# Substitutions in a nanobody directed at a YdhG-like domain

The starting design was a 124-residue nanobody (VHH), modelled against a mostly helical face of a YdhG-like domain-containing protein from Chitinophagaceae.

Target sequence: MKSNTKVATSIDAYLEEVPEIPRKTLQKIRRTIRAAAPNATELISYQIPTFKQEYSLIAFAAFKNHCSVFTMSDAVMATLAKDLEPYDCKGITIHFPLDKALPAPLLKKIVQLRLVEDATRALTRDSKKKKK

Starting design: QVQLQESGGGLEQAGDSLRLSCAASGLTSKDYSSGWFRQAPGKEREFVAYILSDSEVTYYTNSVKGRFTISRDNAKNTVYLQMNSLKPEDTAVYYCARYNITKTRVSPSGNFYWGQGTQVTVSS

Predicted starting complex, target first:
């Protein structure tokens, strides 16, 4: 039982508790996501760093032996399957080394596709509101 | 200011092909991702295909994969949708769209510039 474990309330607070090597790696991940999605907000969701526009876009975390990005989209994983070949992928999750961030161009593609999906979902939501 | 003009719609037989074009003015295609949406009578507008602004990455709805191809010509500021093996279910008004992820977002639907649409009708 982990009765004394605290959950971070911001990405800054989360990263302060990450060891130096993966912290620097995740700082690169965060900067790339910010640049690709400049209107997204940062939050903690499911206890990990998450970016959200209309809906959750992408999340990331450090673990004992690797870092992960969570694309939240099977379609994104399938679309980028060739680009993702060098990486250990499971479902909507991409694993990468503690000391080597995903390449910025690849992460940018992921975020851009998620932004299109997010905007498309929002169009459907807005249409349903007008019918009500 | 920004204007998107679709062309190439028409009446086709099932199994035939059709190519839609969308010329843009007031923006450059390198700064905007490009896409096609469609709306059948009595249905909501649905996503068809998208191409990212700075790469060759394309993304398709499942019902058109392998039949439709999105492409662009940056010199002409024009996006194309090649529609092969047409089915009656492809009957819709087709809209081109541009999406710029660097713009300050006013609303989710306001992130897109839209054309006026072109009718595609596929008879069985």
């Amino acid at each position: 039982m982990k009765s004394n474990t605290k959950v971070a309330t911001s990405i800054d607070a989360y990263l302060e508790e990450v060891p130096e090597i993966p912290r620097k790696t995740l700082q690169k991940i965060r900067r790339t996501i910010r640049a690709a999605a400049p209107n997204a907000t940062e939050l903690i969701s499911y206890q990990i760093p998450t970016f959200k526009q209309e809906y959750s876009l992408i999340a990331f975390a450090a673990f004992k032996n690797h870092c992960s990005v969570f694309t939240m989209s099977d379609a994104v994983m399938a679309t980028l399957a060739k680009d993702l070949e060098p990486y250990d992928c499971k479902g909507i999750t991409i694993h990468f080394p503690l000391d080597k961030a995903l390449p910025a161009p690849l992460l940018k593609k992921i975020v851009q596709l998620r932004l299109v999906e997010d905007a498309t979902r929002a169009l459907t939501r807005d249409s349903k509101k007008k019918k009500k | 200011q920004v204007q998107l003009q679709e062309s190439g719609g028409g009446l086709e037989q099932a199994g035939d092909s059709l190519r839609l074009s969308c010329a843009a003015s007031g923006l450059t295609s390198k700064d905007y991702s490009s896409g096609w949406f469609r709306q059948a009578p009595g249905k909501e507008r649905e996503f068809v295909a998208y191409i990212l602004s700075d790469s060759e990455v394309t993304y398709y709805t499942n019902s058109v994969k392998g039949r439709f191809t999105i492409s662009r010509d940056n010199a002409k500021n024009t996006v194309y949708l090649q529609m092969n093996s047409l089915k009656p279910e492809d009957t819709a008004v087709y809209y081109c769209a541009r999406y710029n992820i660097t713009k300050t977002r006013v609303s989710p639907s306001g992130n897109f510039y839209w054309g006026q649409g072109t009718q595609v009708t596929v008879s069985s």

All structures and binding outcomes here were computed, not measured. Numbering is sequential along each chain and follows no antibody scheme.

In the binder's CDR2, Y50, L52 and V57 lay along the target helix bearing K109, Q112, L113 and V116. Binder D54 formed a salt bridge with target K108, and Y59 a hydrogen bond with target E117. CDR3 covered target L115, A119 and A122 and reached the target loop residues N39 and E54. Framework residues F37 and W114 rested on target L123.

1. The Y59H/S109I variant was assessed, and its predicted binding was weaker than that of the starting design. In CDR2, H59 hydrogen-bonded to target T79 instead of E117, while in CDR3, I109 leaned on target D126, which serine had only grazed. Binder R105 lost its salt bridge to target E54.

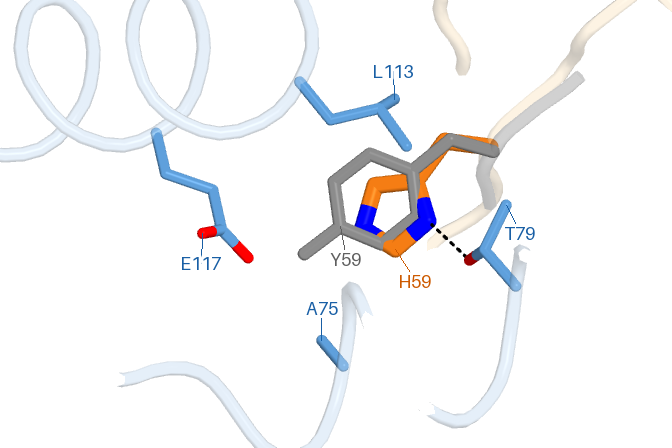
Y59H, with the old side chain gray, the new one orange, and target A75, T79, L113 and E117 blue. The close-ups each come from a single predicted structure, whose polar contacts are dashed; the discussion ignores those that don't recur across predictions.

2. D54Q/S109W was expected to show weaker binding than the starting design. Neutral Q54 gave up the salt bridge to target K108, W109 found no stable partner, and the bridge from binder R105 to target E54 also went. The lost charge pairing may have contributed.

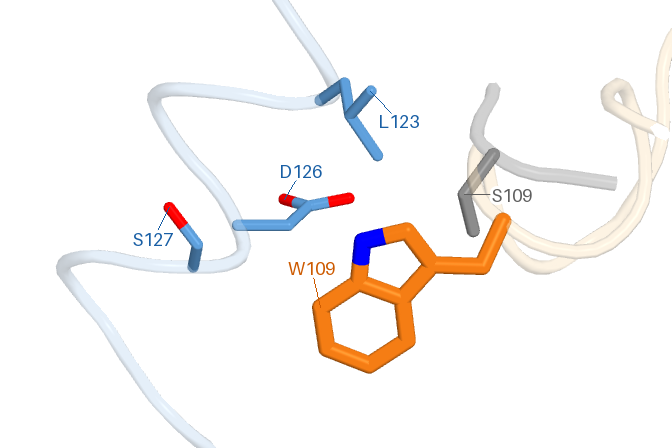
S109W beside target L123, D126 and S127.

3. Y59V/S109R left the nanobody an about equally good binder in the prediction and was not kept. The short V59 no longer reached target A75 or E117, while R109 lay against target L123, near the like charge of target K130. Either the tyrosine's contacts were dispensable or the arginine made up for them.

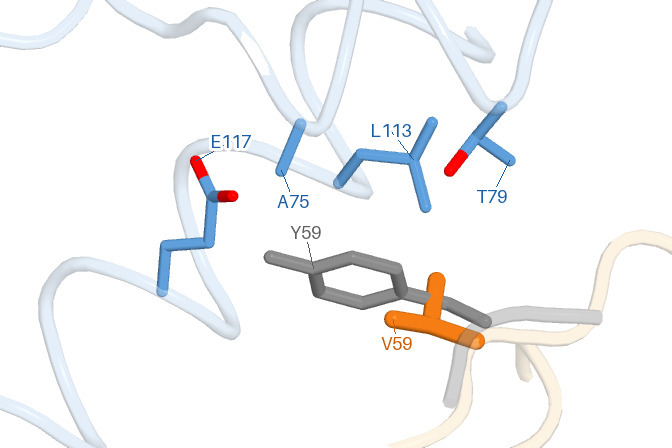
Y59V beside target A75, T79, L113 and E117.

4. The S55I/Y59R variant was predicted to bind less strongly than the starting design. In CDR2, S55 had brushed target K109 and Y59 had bonded to target E117. The variant could not be placed reliably, so no new contacts explain the decline.

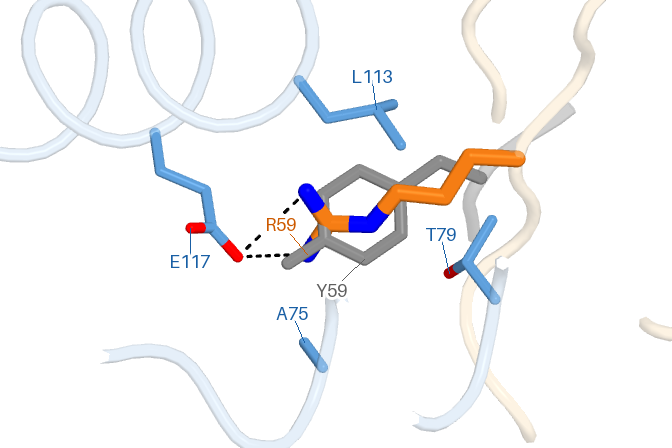
Y59R with target A75, T79, L113 and E117.

5. For Y50L/L52R, the modelled interface bound far worse than the starting one. Binder Y50 had covered target V116, and L52 target Q112 and L113. The new pose was uncertain, but removing a ring and adding a charge plausibly suited this largely nonpolar patch poorly.

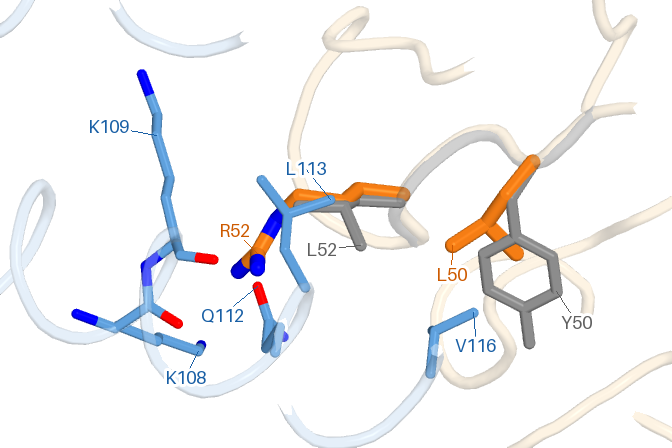
Y50L/L52R laid onto the earlier design's pose, with target K108, K109, Q112, L113 and V116.

6. The computed binding of V57A/P108F was far weaker than that of the starting design. Binder V57 had sat among target L80, K109 and L113, and P108 in CDR3 against target E54 and A122. No dependable pose emerged; alanine may have been too small, phenylalanine too large, or both.

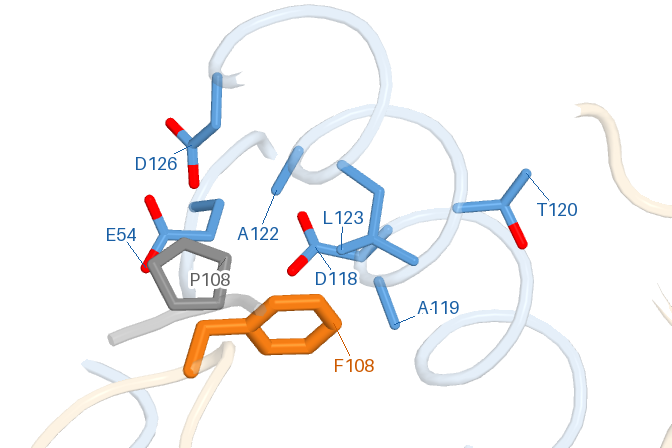
P108F among target E54, A119, A122 and L123.

7. S33A/P108V was expected to show far stronger binding than the starting design and became the best design so far. V108 kept proline's contacts with target E54 and A122 and added A119 and L123, suggesting that a compact branched side chain fitted this nonpolar surface. In CDR1, A33 just reached target V116, where serine had made no lasting contact. Binder Y50 gained a hydrogen bond to target T120, although R105 lost its salt bridge. Neither substitution was tested alone.

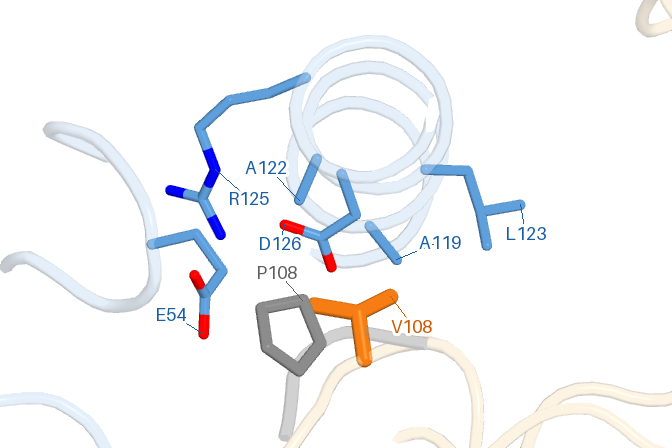
P108V among target E54, A119, A122 and L123.

8. L52F/S55T made the nanobody a stronger predicted binder than the trial 7 design and was carried forward. F52 lay on target Q112 and V116, where leucine had met Q112 and L113. T55 kept serine's contact with target K109, added K108 and hydrogen-bonded to target Q112, as binder D54 now did too. Fuller engagement of that glutamine probably helped.

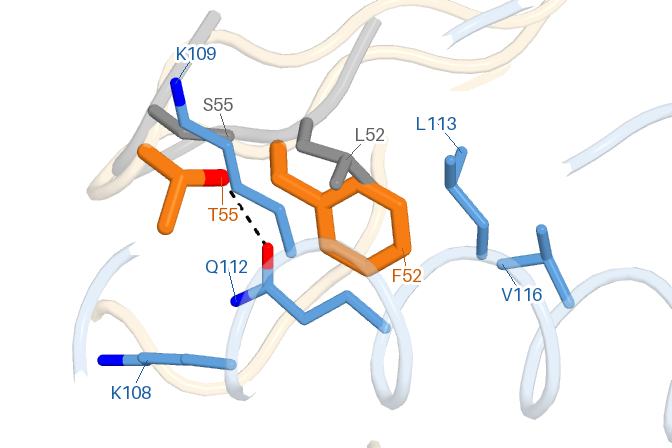
L52F/S55T with target K108, K109, Q112, L113 and V116.

9. The Y50W/S109L variant was predicted to bind about as strongly as the best design so far, which was retained. W50 still covered target V116 but lacked tyrosine's hydrogen bond to target T120. L109 pressed on target L123 and D126, where serine had made little contact, so gains and losses may have cancelled.

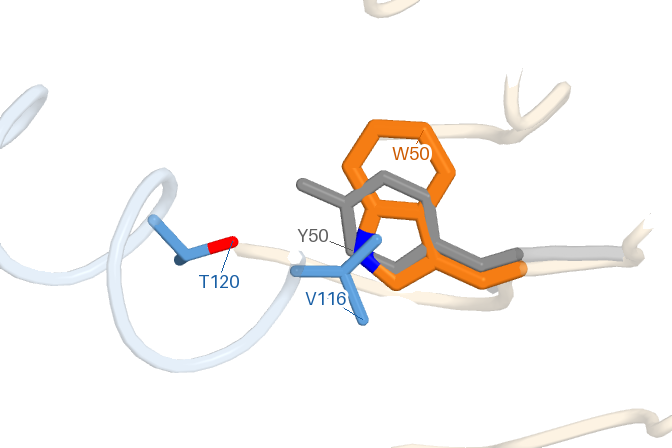
Y50W beside target V116 and T120.

10. For T55W/F112V, the modelled interface bound far worse than that of the best design so far. W55 kept the hydrogen bond to target Q112 and reached target L80 and L113, while binder V112 in CDR3 held target L123 but lost A119. The pose shifted, and binder D54 lost its salt bridge and Y50 its hydrogen bond. Added bulk in one loop or lost bulk in the other could have unseated the nanobody.

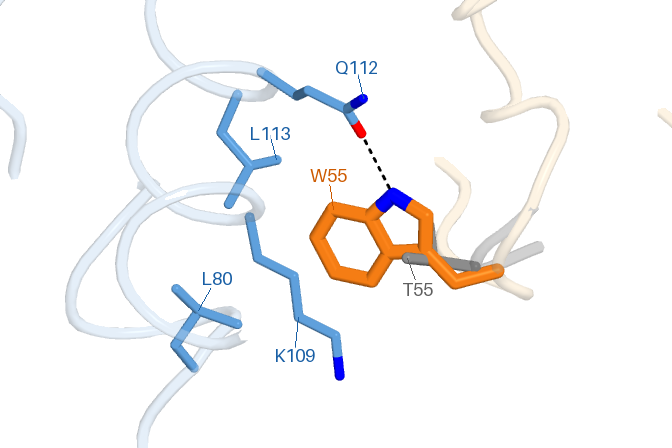
T55W with target L80, K109, Q112 and L113, the old binder laid onto the new pose.

11. The computed binding of D54N/Y59F was weaker than that of the best design so far. N54 still hydrogen-bonded to target Q112 but could not form the salt bridge to target K108. F59 spread onto target T79 and V116 but had no hydroxyl for target E117. Broader packing apparently did not repay the lost polar interactions.

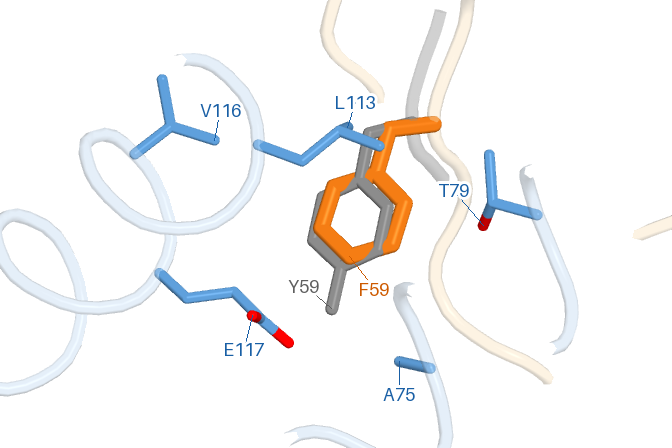
Y59F among target A75, T79, L113, V116 and E117.

12. Y59H/K103Q was expected to show far weaker binding than the best design so far. H59 bonded to target T79 and left A75 and E117. In CDR3, Q103 lost the backbone hydrogen bond to target N39, and binder Y50 lost its bond to target T120. These losses may have added up.

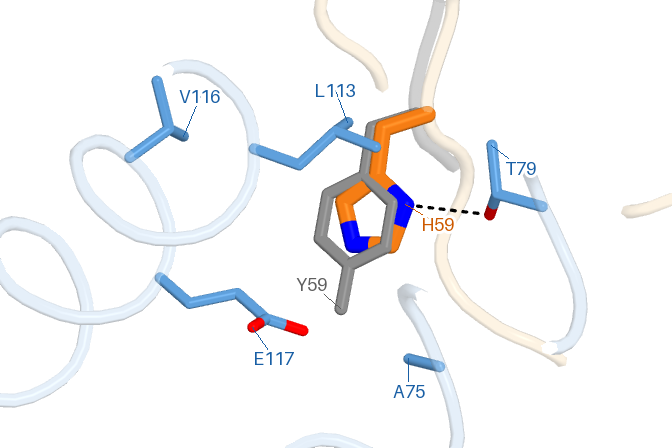
Y59H with target A75, T79, L113, V116 and E117.

13. F52L/I101L left predicted binding about level with the best design so far and was not adopted. L52 traded target V116 for L113, and binder D54 and T55 lost their hydrogen bonds to target Q112. In CDR3, L101 exchanged a backbone bond to target N39 for packing against target Q112 and L115, which perhaps compensated.

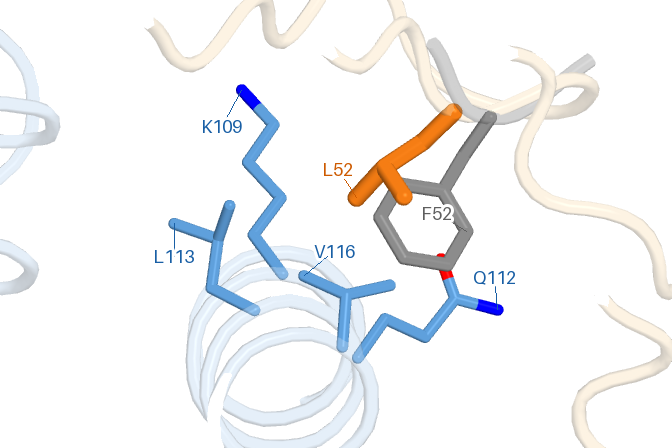
F52L beside target K109, Q112, L113 and V116.

14. The I101L/T104L variant was predicted to bind more strongly than the trial 8 design and replaced it as the best design so far. Both original residues had hydrogen-bonded to target N39. Now L101 settled against target Q112 and L115, L104 lay on target N39, and binder F52 also reached target L113. The added nonpolar contact may have outweighed the lost bonds, though neither leucine could be credited separately.

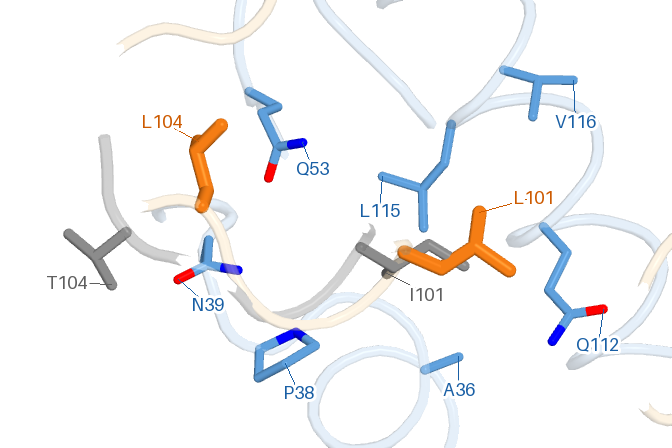
I101L/T104L with target P38, N39, Q112 and L115.

15. For Y59H/S109W, the modelled interface bound far worse than that of the trial 14 design. H59 again bonded to target T79 in place of E117. Binder S109 had by now come to touch target A122 and L123 and hydrogen-bond to D126, whereas W109 kept only the L123 contact. Losing bonds to both acidic residues was a plausible cause.

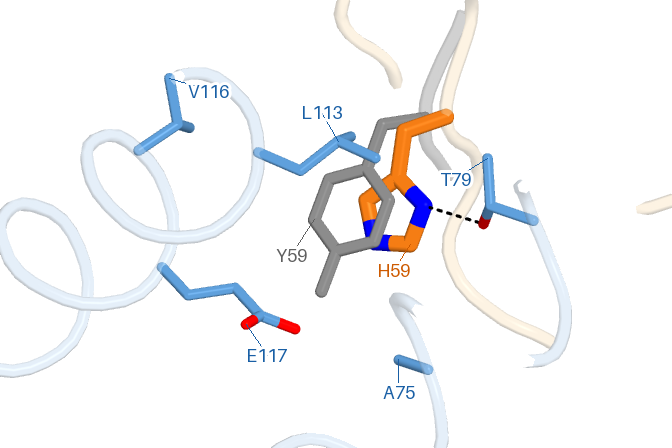
Y59H among target A75, T79, L113, V116 and E117.

16. The computed binding of F52D/Y99M was far weaker than that of the best design so far. Binder F52 had covered target Q112, L113 and V116, and Y99 in CDR3 target A119. The variant's placement was unreliable, but burying a carboxylate against leucine and valine would probably be costly.

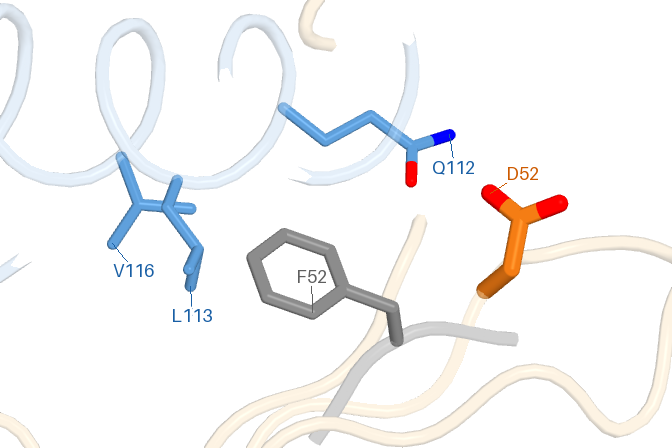
F52D beside target Q112, L113 and V116.

17. F52L/Y99I was expected to show far weaker binding than the best design so far. L52 lost target V116, and I99 lost target A119 without finding another partner. Because F52L had been tolerated in trial 13, the missing tyrosine ring was the likelier cause, although the backgrounds differed.

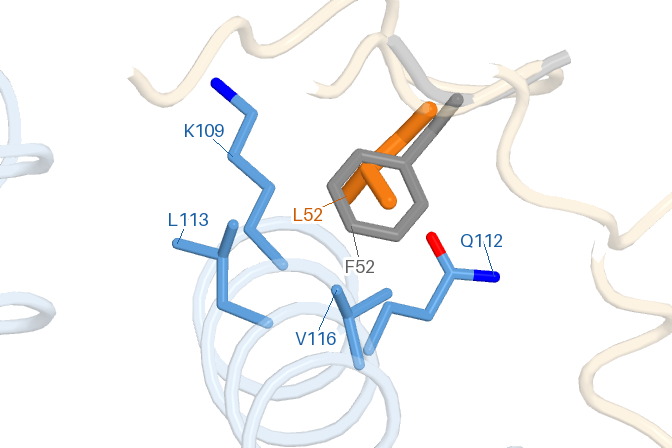
F52L with target K109, Q112, L113 and V116.

The best design overall came from trial 14. It carried S33A/L52F/S55T/I101L/T104L/P108V, had a confidently modelled interface and was predicted to bind far better than the starting design.

Final design: QVQLQESGGGLEQAGDSLRLSCAASGLTSKDYASGWFRQAPGKEREFVAYIFSDTEVTYYTNSVKGRFTISRDNAKNTVYLQMNSLKPEDTAVYYCARYNLTKLRVSVSGNFYWGQGTQVTVSS

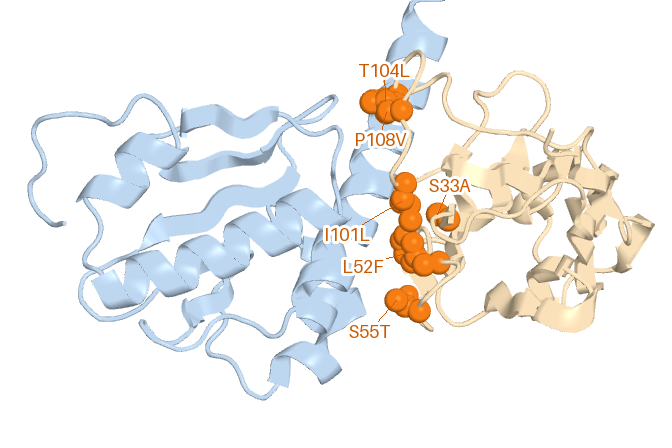
The final complex, with the target pale blue, the binder pale orange and side chains that differ from the start as orange spheres.

The predictions favored a binder that covers the target's helical face from Q112 to L123 with well-fitted nonpolar side chains. In the binder, this meant rings at 50, 99 and 112, phenylalanine or leucine at 52, and valine at 57 and 108, with framework F37 and W114 against target L123. Leucines at binder 101 and 104 extended the cover toward the target's N39 loop. Binder A33 and T55 also arrived with predicted gains, but substitutions always came in pairs, so individual roles remain inferences.

Around this core, the favored design kept polar partners: binder D54 for target K108 and Q112, Y50 for target T120, S109 for target D126, and Y59 for target E117. Variants with W50/L109 or V59/R109 held level, so not every hydrogen bond appeared essential. The predictions disfavored variants with a charge at binder 52, a neutral amide at 54, histidine, arginine or phenylalanine at 59, no ring at 99 or 112, or a bulky aromatic at 55, 108 or 109.